# What Does This Phosphotransferase Domain Ask of a Binder?

Target, the mannitol-specific phosphotransferase enzyme IIA component from Spiroplasma (possibly one domain of it): MKLKEENIFLNIDLKNKEEVFEFLEEKLISLNLGNKEFIESMKSRDKKASVALGNYLALPHCEYEFSKKIKKSNLIIIKLKEKLIWDGSEILFVICLISSNDEQMDILANIGISFSDDDEVLNLFNTVKDAKQIIEFIEEED

Starting binder, a 64-residue minibinder: QKKKKKLKESIKKFLRALLYFLKKAYKEFKKEAEEEGDEEVVELAEDFIEQAIKVIFKEKRKLR

This is the structural model for those sequences.
């Protein structure tokens, strides 16, 4: 799976997770990556166990049964303008995972490894100027 | 400062190793569970991987 610059959005001003899901719905539709049912599945999944993983990262993804319908994996990445509180956690990046059930856990784990150093995540947030820097951060493992 | 960097590298290596084995076990478990029609257990295994990440993110902050 390749990260695409067109799926990466910088300095987006969102106040809470409800606004994040609204933004994601708009982008999923405009990018032809999903529909309203996909968003509803992600909201349902977040209610079962918060997708705010820590280290300033929220990782919205759909329920297992919905993931069986997805054939091609994509990411939508949001670098927020300002921190957002998601279920008590400070969030600076939102990574929406659009993935088949065969790839979902692999991709989720790799992103978790990339975001494992909170000082590096904060530094990325404070210095990032373009989407390529985010792609490098995720695709480069130490 | 070197000690903090070395600790962070060790935590990252541990997380990478842990997730590698969990993903491998998950894939084998998922294959068998789907063949038996017991997909509810697959969802449980997915939750476990996510919780492992959350725990390591939380515990790392305590070590600082």
């Amino acid at each position: 799976m390749k990260l695409k610059e067109e799926n990466i959005f910088l300095n987006i001003d969102l106040k809470n997770k409800e606004e994040v899901f609204e933004f994601l719905e708009e982008k999923l539709i405009s990018l032809n990556l999903g529909n309203k049912e996909f968003i509803e599945s992600m909201k349902s999944r977040d209610k079962k166990a918060s997708v705010a993983l820590g280290n300033y990262l929220a990782l919205p993804h759909c329920e297992y049964e919905f993931s069986k319908k997805i054939k091609k994996s994509n990411l939508i990445i949001i670098k927020l303008k300002e921190k957002l509180i998601w279920d008590g956690s400070e969030i600076l990046f939102v990574i929406c995972l659009i993935s088949s059930n065969d790839e979902q856990m692999d991709i989720l784990a790799n992103i978790g490894i990339s975001f494992s150093d909170d000082d590096e995540v904060l530094n990325l947030f404070n210095t990032v100027k373009d989407a390529k820097q985010i792609i490098e951060f995720i695709e480069e493992e130490d | 400062q070197k000690k903090k960097k070395k600790l962070k590298e060790s935590i990252k290596k541990f997380l990478r190793a842990l997730l590698y084995f969990l993903k491998k076990a998950y894939k084998e478990f998922k294959k068998e569970a789907e063949e038996e029609g017991d997909e509810e257990v697959v969802e449980l295994a997915e939750d476990f991987i996510e919780q492992a990440i959350k725990v390591i993110f939380k515990e790392k902050r305590k070590l600082r």

What does the binder face? The target belongs to a bacterial system that takes up sugar and phosphorylates it. Its site has three kinds of surface. A greasy patch includes Val51, Leu53, Met105, Leu108, Ala109 and Ile113. Acidic residues cluster at Asp117, Asp118, Asp119 and Glu120, with Asp102 and Asp106 further along. Tyr64 lies near the basic residues Arg45, Lys48 and Lys68.

The binder lays two helices across this site. In helix 1, Lys8 pairs with target Asp117 and Asp119, while Leu15 and Leu19 pack on Ile113. In helix 2, Val42 and Glu39 pack on Tyr64, and Phe57 reaches a pocket around Leu53 and Phe115.

Everything here, structures and binding effects alike, is computed; nothing has been measured. The starting design is the first current lead, and each trial is compared with the lead of its moment.

## Trial 1: Y26H + E46D + R64H

What happens if binder Tyr26 in helix 1, Glu46 in helix 2 and Arg64 in the end loop all change together? The trio underperforms the current lead in silico, so the lead stays. His26 still packs on target Met105, as tyrosine does. Asp46 loses glutamate's packing on Tyr64 and Met105, and His64 loses arginine's salt bridges to Asp118 and Asp119. Aspartate's shorter side chain and histidine's weaker positive charge plausibly contribute, but the trial cannot separate them.

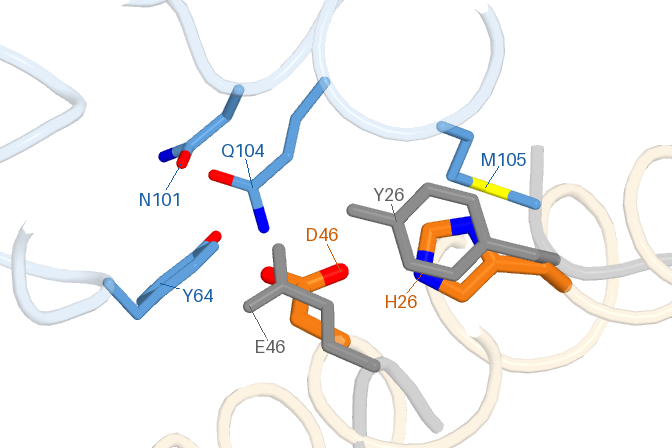
Close-up of E46D and Y26H, with the old side chains in gray, the new ones in orange and target residues Tyr64, Asn101, Gln104 and Met105 in blue. Throughout, dashed lines are the polar contacts of just the one model drawn; only those that persist from model to model count as bonds in the text.

## Trial 2: E39A + V42A + I53A

How much do three helix 2 side chains matter if each is cut back to alanine? In silico, this mutant underperforms the lead by a wide margin and is dropped. In the lead, Glu39 packs on target Tyr64 and pairs with Lys68, though it also sits near the like-charged Glu65. Val42 packs on Tyr64, and Ile53 lightly touches the greasy patch. The mutant has no reliable predicted placement, so its new contacts cannot be read. Lost greasy surface is a likely factor, shared among the three.

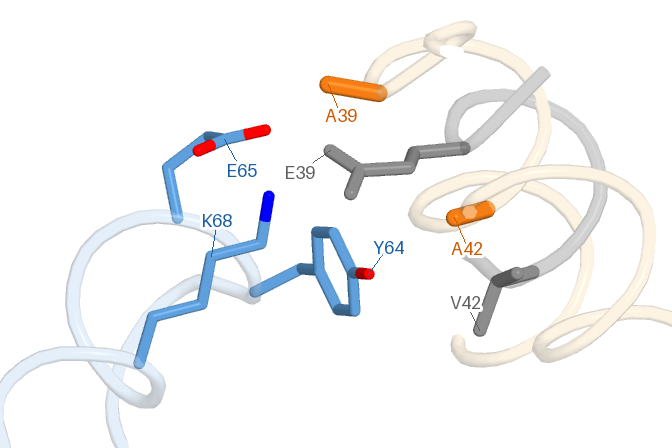
Close-up of E39A and V42A beside target residues Tyr64, Glu65 and Lys68.

## Trial 3: K8R + L15E + I53V

Can helix 1 take a different positive charge at position 8 and a negative one at 15, while helix 2 trims Ile53 to valine? The combination underperforms in silico, and the lead is unchanged. Before the change, Lys8 pairs with target Asp117 and Asp119, Leu15 packs on Ile113, and Ile53 makes only light contact. The model gives no dependable pose afterwards. A charged glutamate facing greasy Ile113 is a plausible problem, but the trial does not isolate it.

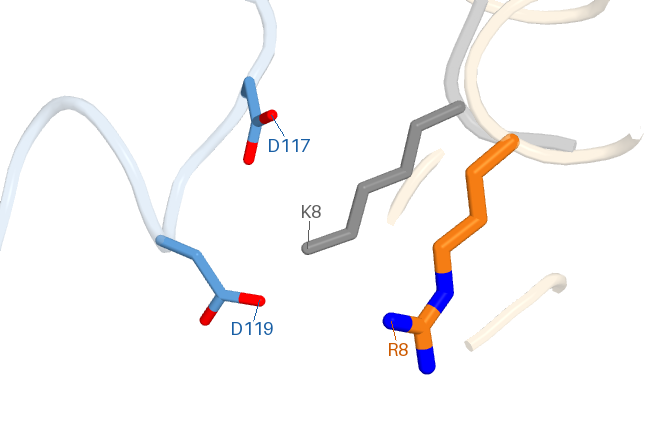
Close-up of K8R, with the variant laid onto the earlier design's pose, near target residues Asp117 and Asp119.

## Trial 4: L15Y

If position 15 in helix 1 faces Ile113, would a larger, aromatic side chain serve there? Tyr15 underperforms leucine in silico, and the mutation is not kept. This time only one residue changes, so the predicted loss belongs to it. Leucine packs on target Ile113; the tyrosine version has no pose firm enough to show what replaces that contact. The added bulk or the polar hydroxyl may suit this spot poorly.

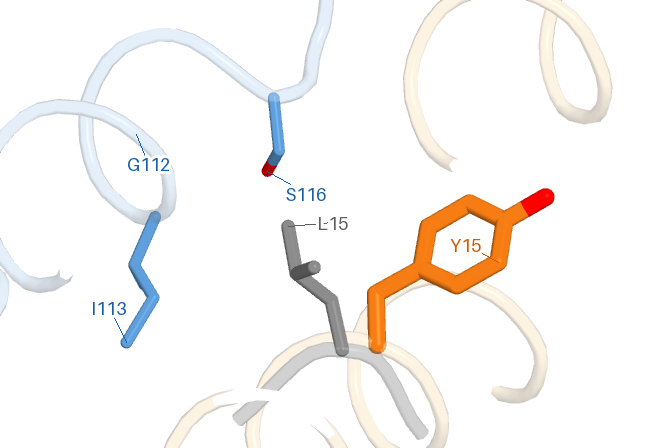
Close-up of L15Y near target residues Gly112, Ile113 and Ser116.

## Trial 5: K30E

What if Lys30 in helix 1, beside acidic Asp102 of the target, has its charge reversed? The mutant roughly matches the lead in silico, so the lead stays as it is. Lysine packs on Asn101 and pairs with Asp102, whereas Glu30 makes no lasting contact. Elsewhere, binder Lys8 trades its contacts with Asp117 and Asp119 for a salt bridge to Glu120, and Ile11 and Leu19 gain packing. The lysine's own contacts therefore seem dispensable, perhaps because these shifts compensate.

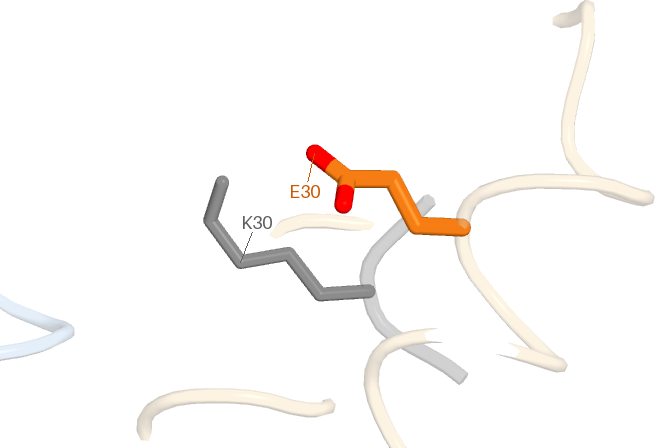
Close-up of K30E, with the old binder laid onto the new pose and no target residue close enough to be drawn.

## Trial 6: K12R + K27H + E39Y

Could helix 1 use an arginine at 12 and a histidine at 27 while helix 2 presents a tyrosine at 39? The trio outperforms the lead in silico and becomes the current lead. Lys12 makes only light contact, but Arg12 hydrogen-bonds to target Ser116 and pairs with Glu120. His27 replaces a salt bridge to Asp106 with a hydrogen bond and packing. Tyr39 keeps the packing on Tyr64, giving up the Lys68 salt bridge and the awkward closeness to Glu65. The new arginine contacts with an acidic surface are a sensible partial explanation, but credit stays with the group.

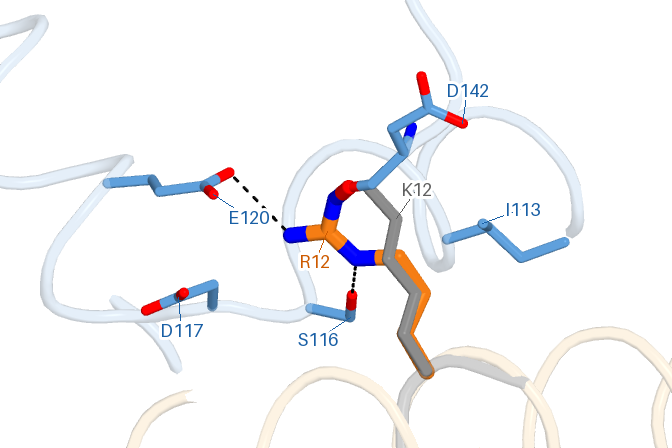
Close-up of K12R near target residues Ile113, Ser116, Asp117, Glu120 and Asp142.

## Trial 7: E50Y + I53Q + F57Y

Do three helix 2 positions along the greasy patch tolerate more polar or aromatic replacements? This set falls far short of the lead in silico and is discarded. Glu50 had paired with target Arg45, hydrogen-bonded to His61 and packed on Leu108; Ile53 had packed on Gly112; Phe57 had filled the pocket from Leu53 to Phe115. No trustworthy placement emerges for the mutant. Putting polar glutamine and a tyrosine hydroxyl against greasy surface may be costly, though the shares are unknown.

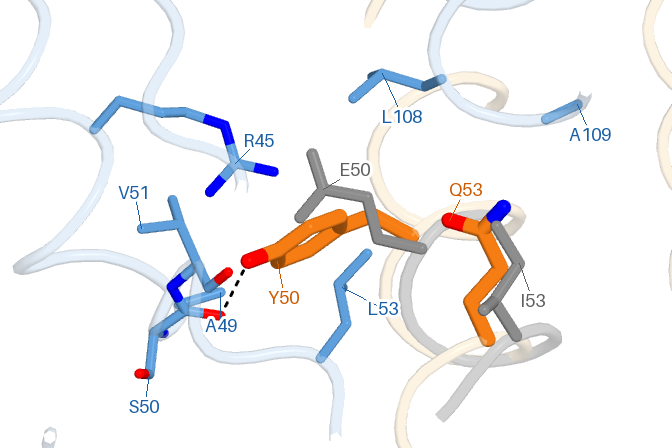
Close-up of E50Y and I53Q near target residues Arg45, Ala49, Ser50, Val51, Leu53, Leu108 and Ala109.

## Trial 8: K8R + E43D + R61K

What if three charged residues, one in helix 1 and two in helix 2, swap for others of the same charge? The mutant underperforms by a large margin in silico, and the lead holds. Lys8 had paired with Asp117, Asp118 and Asp119 of the target, Glu43 had paired with Lys48 and packed on Tyr64, and Arg61 had only grazed Asn55 and Asp118. With no reliable pose to compare, the contacts do not explain so large a drop.

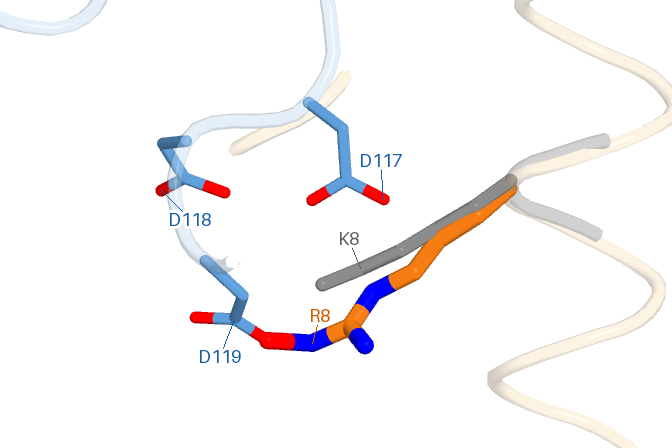
Close-up of K8R near target residues Asp117, Asp118 and Asp119.

## Trial 9: V42I + E43D + E50M

Can helix 2 gain from a larger greasy residue at 42, a shorter acid at 43 and a methionine at 50? Together these mutations outperform the lead in silico, and all three carry forward. Ile42 still packs on target Tyr64. Asp43 keeps that packing and exchanges its Lys48 salt bridge for a hydrogen bond to the Tyr64 backbone. Met50 gives up glutamate's polar contacts with Arg45 and His61 to pack on Leu53, His61 and Leu108. Better greasy contact at 50 is a reasonable inference, not an isolated effect.

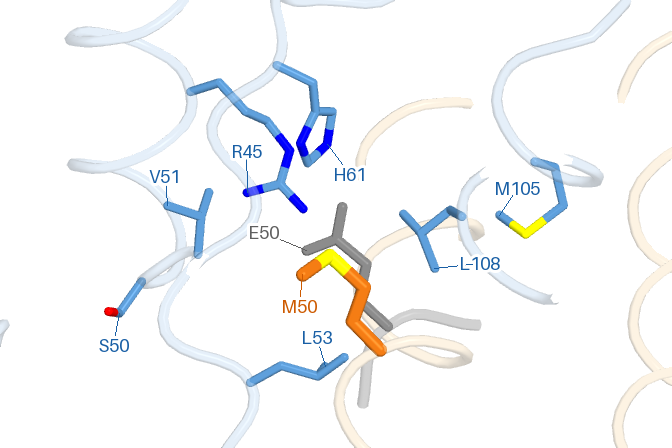
Close-up of E50M near target residues Arg45, Ser50, Val51, Leu53, His61, Met105 and Leu108.

## Trial 10: Y39N + D43V

Around target Tyr64, what if Tyr39 becomes a small polar residue and Asp43 a greasy one? The pair underperforms in silico, leaving the lead in place. Asn39 still packs on Tyr64 but loses tyrosine's contacts with Glu65 and Lys68. Val43 also packs on Tyr64, without aspartate's hydrogen bond to its backbone. Fewer contacts from the smaller, nonaromatic Asn39 and the uncharged Val43 may both contribute.

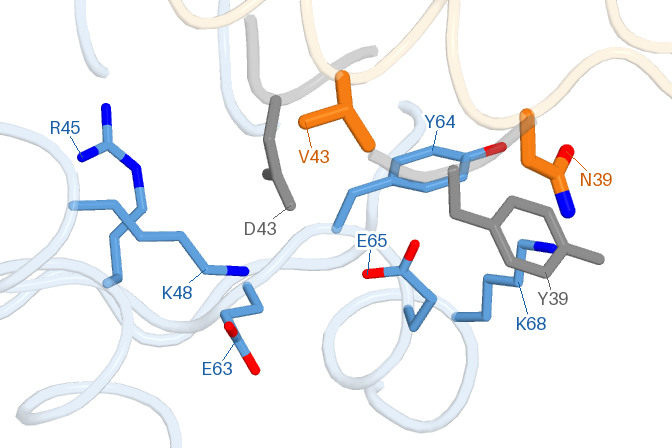
Close-up of Y39N and D43V near target residues Arg45, Lys48, Glu63, Tyr64, Glu65 and Lys68.

## Trial 11: R16V + E34Y + Y39H

Can valine at 16 and tyrosine at 34 in helix 1 work alongside histidine at 39 in helix 2? They underperform the lead in silico, and none is retained. Val16 loses arginine's packing on target Ile113 and its salt bridge to Glu141. Tyr34 loses glutamate's contacts with Tyr64 and Lys68, while His39 keeps only the packing on Tyr64. Losing a negative charge beside Lys68 is one plausible cost among several.

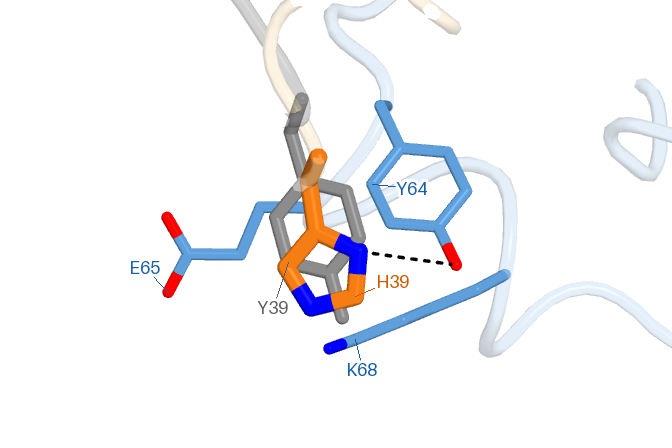
Close-up of Y39H near target residues Tyr64, Glu65 and Lys68.

## Trial 12: R12N + L19W + I42F

How would a neutral residue at 12 and larger aromatic ones at 19 and 42 fare? The combination underperforms in silico, so the lead remains. Asn12 loses arginine's contacts with target Ser116 and Glu120. Trp19 holds on to Ala109 but not Ile113, and Phe42 packs on Tyr64 just as isoleucine does. The missing positive charge at 12 fits the acidic surroundings as a partial explanation.

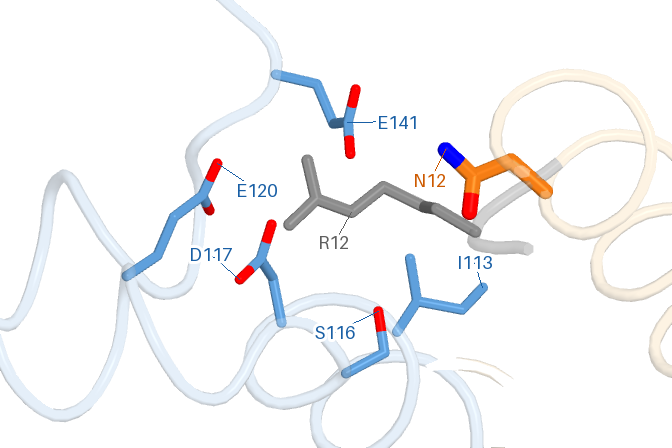
Close-up of R12N near target residues Ile113, Ser116, Asp117, Glu120 and Glu141.

## Trial 13: R12Y + M50W

Could aromatic rings replace Arg12 in helix 1 and Met50 in helix 2? In silico, the double mutant underperforms the lead and goes no further. Tyr12 only brushes target Ser116 and loses the salt bridge to Glu120. Trp50 keeps Leu53 and His61, gains Val51 and Leu59, but loses Leu108. Since position 50 has contacts on both sides of the ledger, the lost charge at 12 is the simpler suspect, though not a proven one.

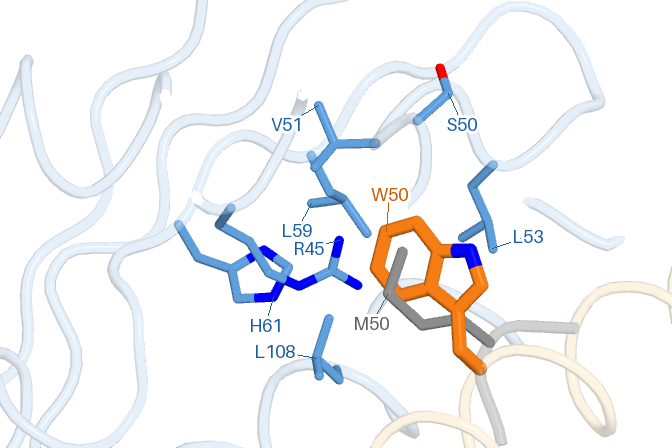
Close-up of M50W near target residues Arg45, Ser50, Val51, Leu53, Leu59, His61 and Leu108.

## Trial 14: K30Y

Lys30 now packs on target Tyr64, so would an aromatic partner do better? On its own, this mutation underperforms by a wide margin in silico and is rejected. Tyr30 packs on Tyr64 and hydrogen-bonds to it, but lysine's salt bridge to Asp102 and hydrogen bond to the Asn101 backbone disappear. Binder Arg12 also loses Ser116 and Glu120. Because K30E costs little in the starting design, tyrosine's bulk may matter more than the missing lysine contacts.

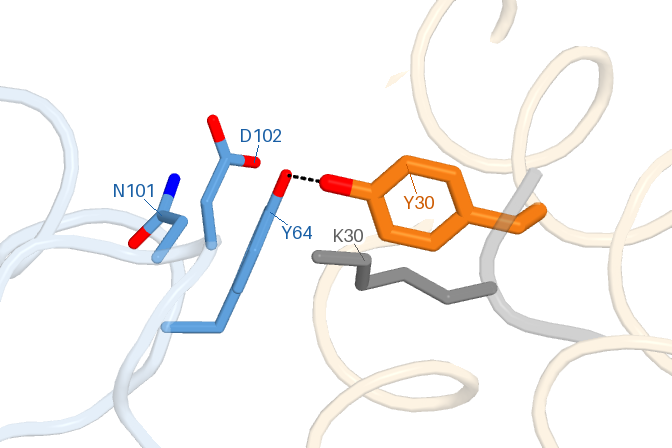
Close-up of K30Y near target residues Tyr64, Asn101 and Asp102.

## Trial 15: K60I

Near the end of helix 2, what if charged Lys60 becomes greasy isoleucine? This single mutation outperforms the lead in silico and is carried forward. Lysine's hydrogen bond to the target Ser116 backbone gives way to packing on Ser116. Nearby, binder Arg61 gains a hydrogen bond to Asn55 and packs on Asp118, while Arg64 packs on Asp119; Lys4 and Lys8 each lose a salt bridge. The greasy side chain's packing, with those neighboring gains, may outweigh the losses.

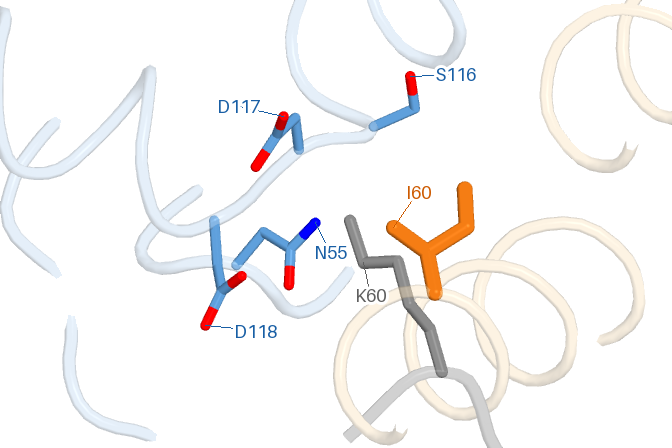
Close-up of K60I near target residues Asn55, Ser116, Asp117 and Asp118.

## Trial 16: L19G + K23V + K30E

Can helix 1 give up a leucine at 19 and two positive charges at 23 and 30? The trio underperforms in silico, and the lead does not change. Gly19 loses leucine's packing on target Ala109 and Ile113. Val23 keeps Asp106 and exchanges Ala109 for Met105. Glu30 contacts Tyr64 but loses Asn101 and Asp102. Removing the whole greasy side chain at 19 is a likely contributor, though not an isolated one.

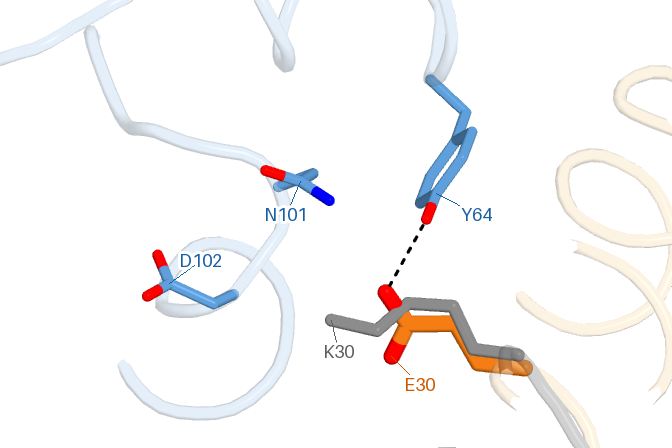
Close-up of K30E near target residues Tyr64, Asn101 and Asp102.

## Trial 17: E40D

Does a shorter acid at position 40 in helix 2 make better use of target Lys48? It performs about level with the lead in silico, so the lead is kept. Glu40 barely meets Lys48, while Asp40 forms a salt bridge with it, as does the binder's Asp43. Extra charge pairing here appears to add little to predicted binding, perhaps because both acids share one lysine.

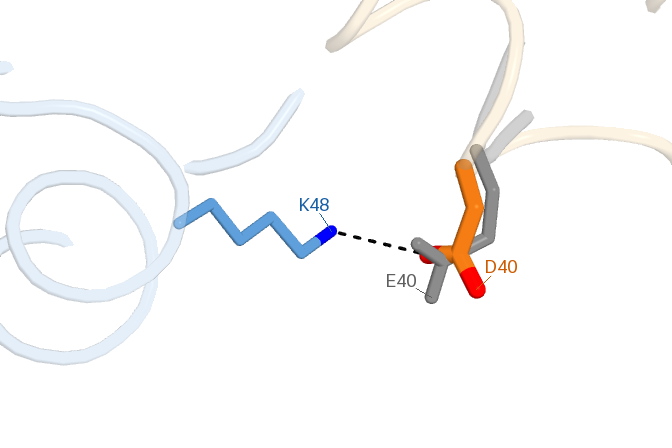
Close-up of E40D near target residue Lys48.

## Trial 18: K8R + E34D + R61K

With Asp43 and Ile60 already in place, how do three more charge-preserving swaps behave, two in helix 1 and one in helix 2? The set outperforms the lead in silico and becomes the new lead. Arg8 pairs with target Asp118 as well as Asp117 and Asp119. Asp34 preserves glutamate's contacts with Tyr64 and Lys68. Lys61 keeps its packing on Asp118 but loses the hydrogen bond to Asn55. The broader acidic contact at 8 may help, yet K8R has also appeared in weaker combinations.

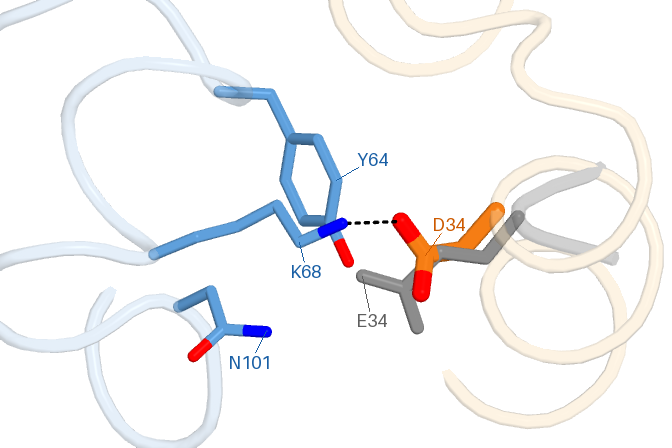
Close-up of E34D near target residues Tyr64, Lys68 and Asn101.

## Trial 19: R16K + K30A

What if helix 1 takes a lysine at 16 and reduces Lys30 to alanine? The pair outperforms the lead in silico, and both mutations are kept. Lys16 still packs on target Ile113. Ala30 only skims Tyr64, giving up the Asn101 and Asp102 contacts, while binder Asp34 gains packing on Lys68. Binder Lys23 and Ile60 lose some packing too. With more contacts lost than gained, the contacts do not explain the improvement.

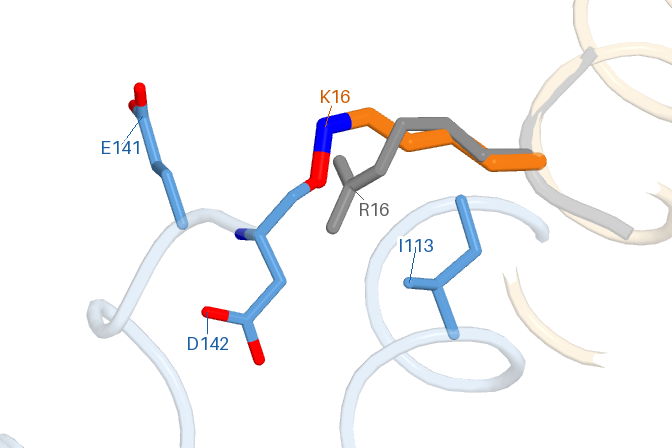
Close-up of R16K near target residues Ile113, Glu141 and Asp142.

## Where the sequence ends up

The last lead is the overall best, and it outperforms the starting design by a wide margin in silico: QKKKKKLRESIRKFLKALLYFLKKAYHEFAKEADEEGDYEVIDLAEDFIMQAIKVIFKEIKKLR

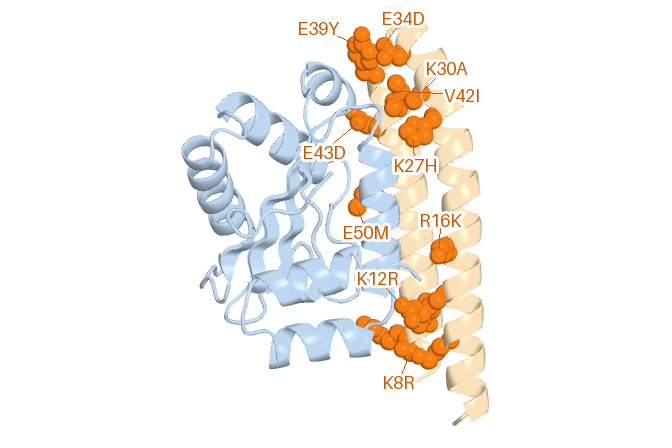
The whole final complex, with the target in pale blue, the binder in pale orange and the side chains that differ from the start as orange spheres.

## What this target wants from a binder

What do the predictions favor? Against the acidic cluster at Asp117 to Glu120, they favor positive charge from helix 1 and the end loop. Arg12 is the steadiest case: it arrives in a successful group, and neutral replacements appear only in weaker ones. Arg8 looks suitable in the final design, but its mixed history leaves doubt. Arg64 keeps salt bridges that histidine loses.

Along the greasy patch, they favor fitted, nonpolar side chains. Leucine at 15 is supported by a single-mutation test against tyrosine, even though it has no steady contact in the final model. Leu19, Ile53 and Phe57 are also worth keeping, although their replacements were tried only in groups. Met50 belongs to a successful group, while tyrosine and tryptophan there appear only in weaker ones. Ile60 has the clearest support, since its gain comes from one mutation.

Around Tyr64 and Lys68, the favored pattern is Tyr39, a greasy Ile42 and an acid at 34, with Asp43 reaching the Tyr64 backbone. This advice also rests on combined mutations.

What should be avoided? Tyrosine at 30 is the clearest warning, being far worse on its own, whereas alanine is acceptable in the final design. Glutamate at 15 and glutamine at 53 are poor bets beside greasy surface, though neither was tested alone. Nor should contacts simply be counted: an added salt bridge to Lys48 changes little, and the final step improves the prediction while losing contacts.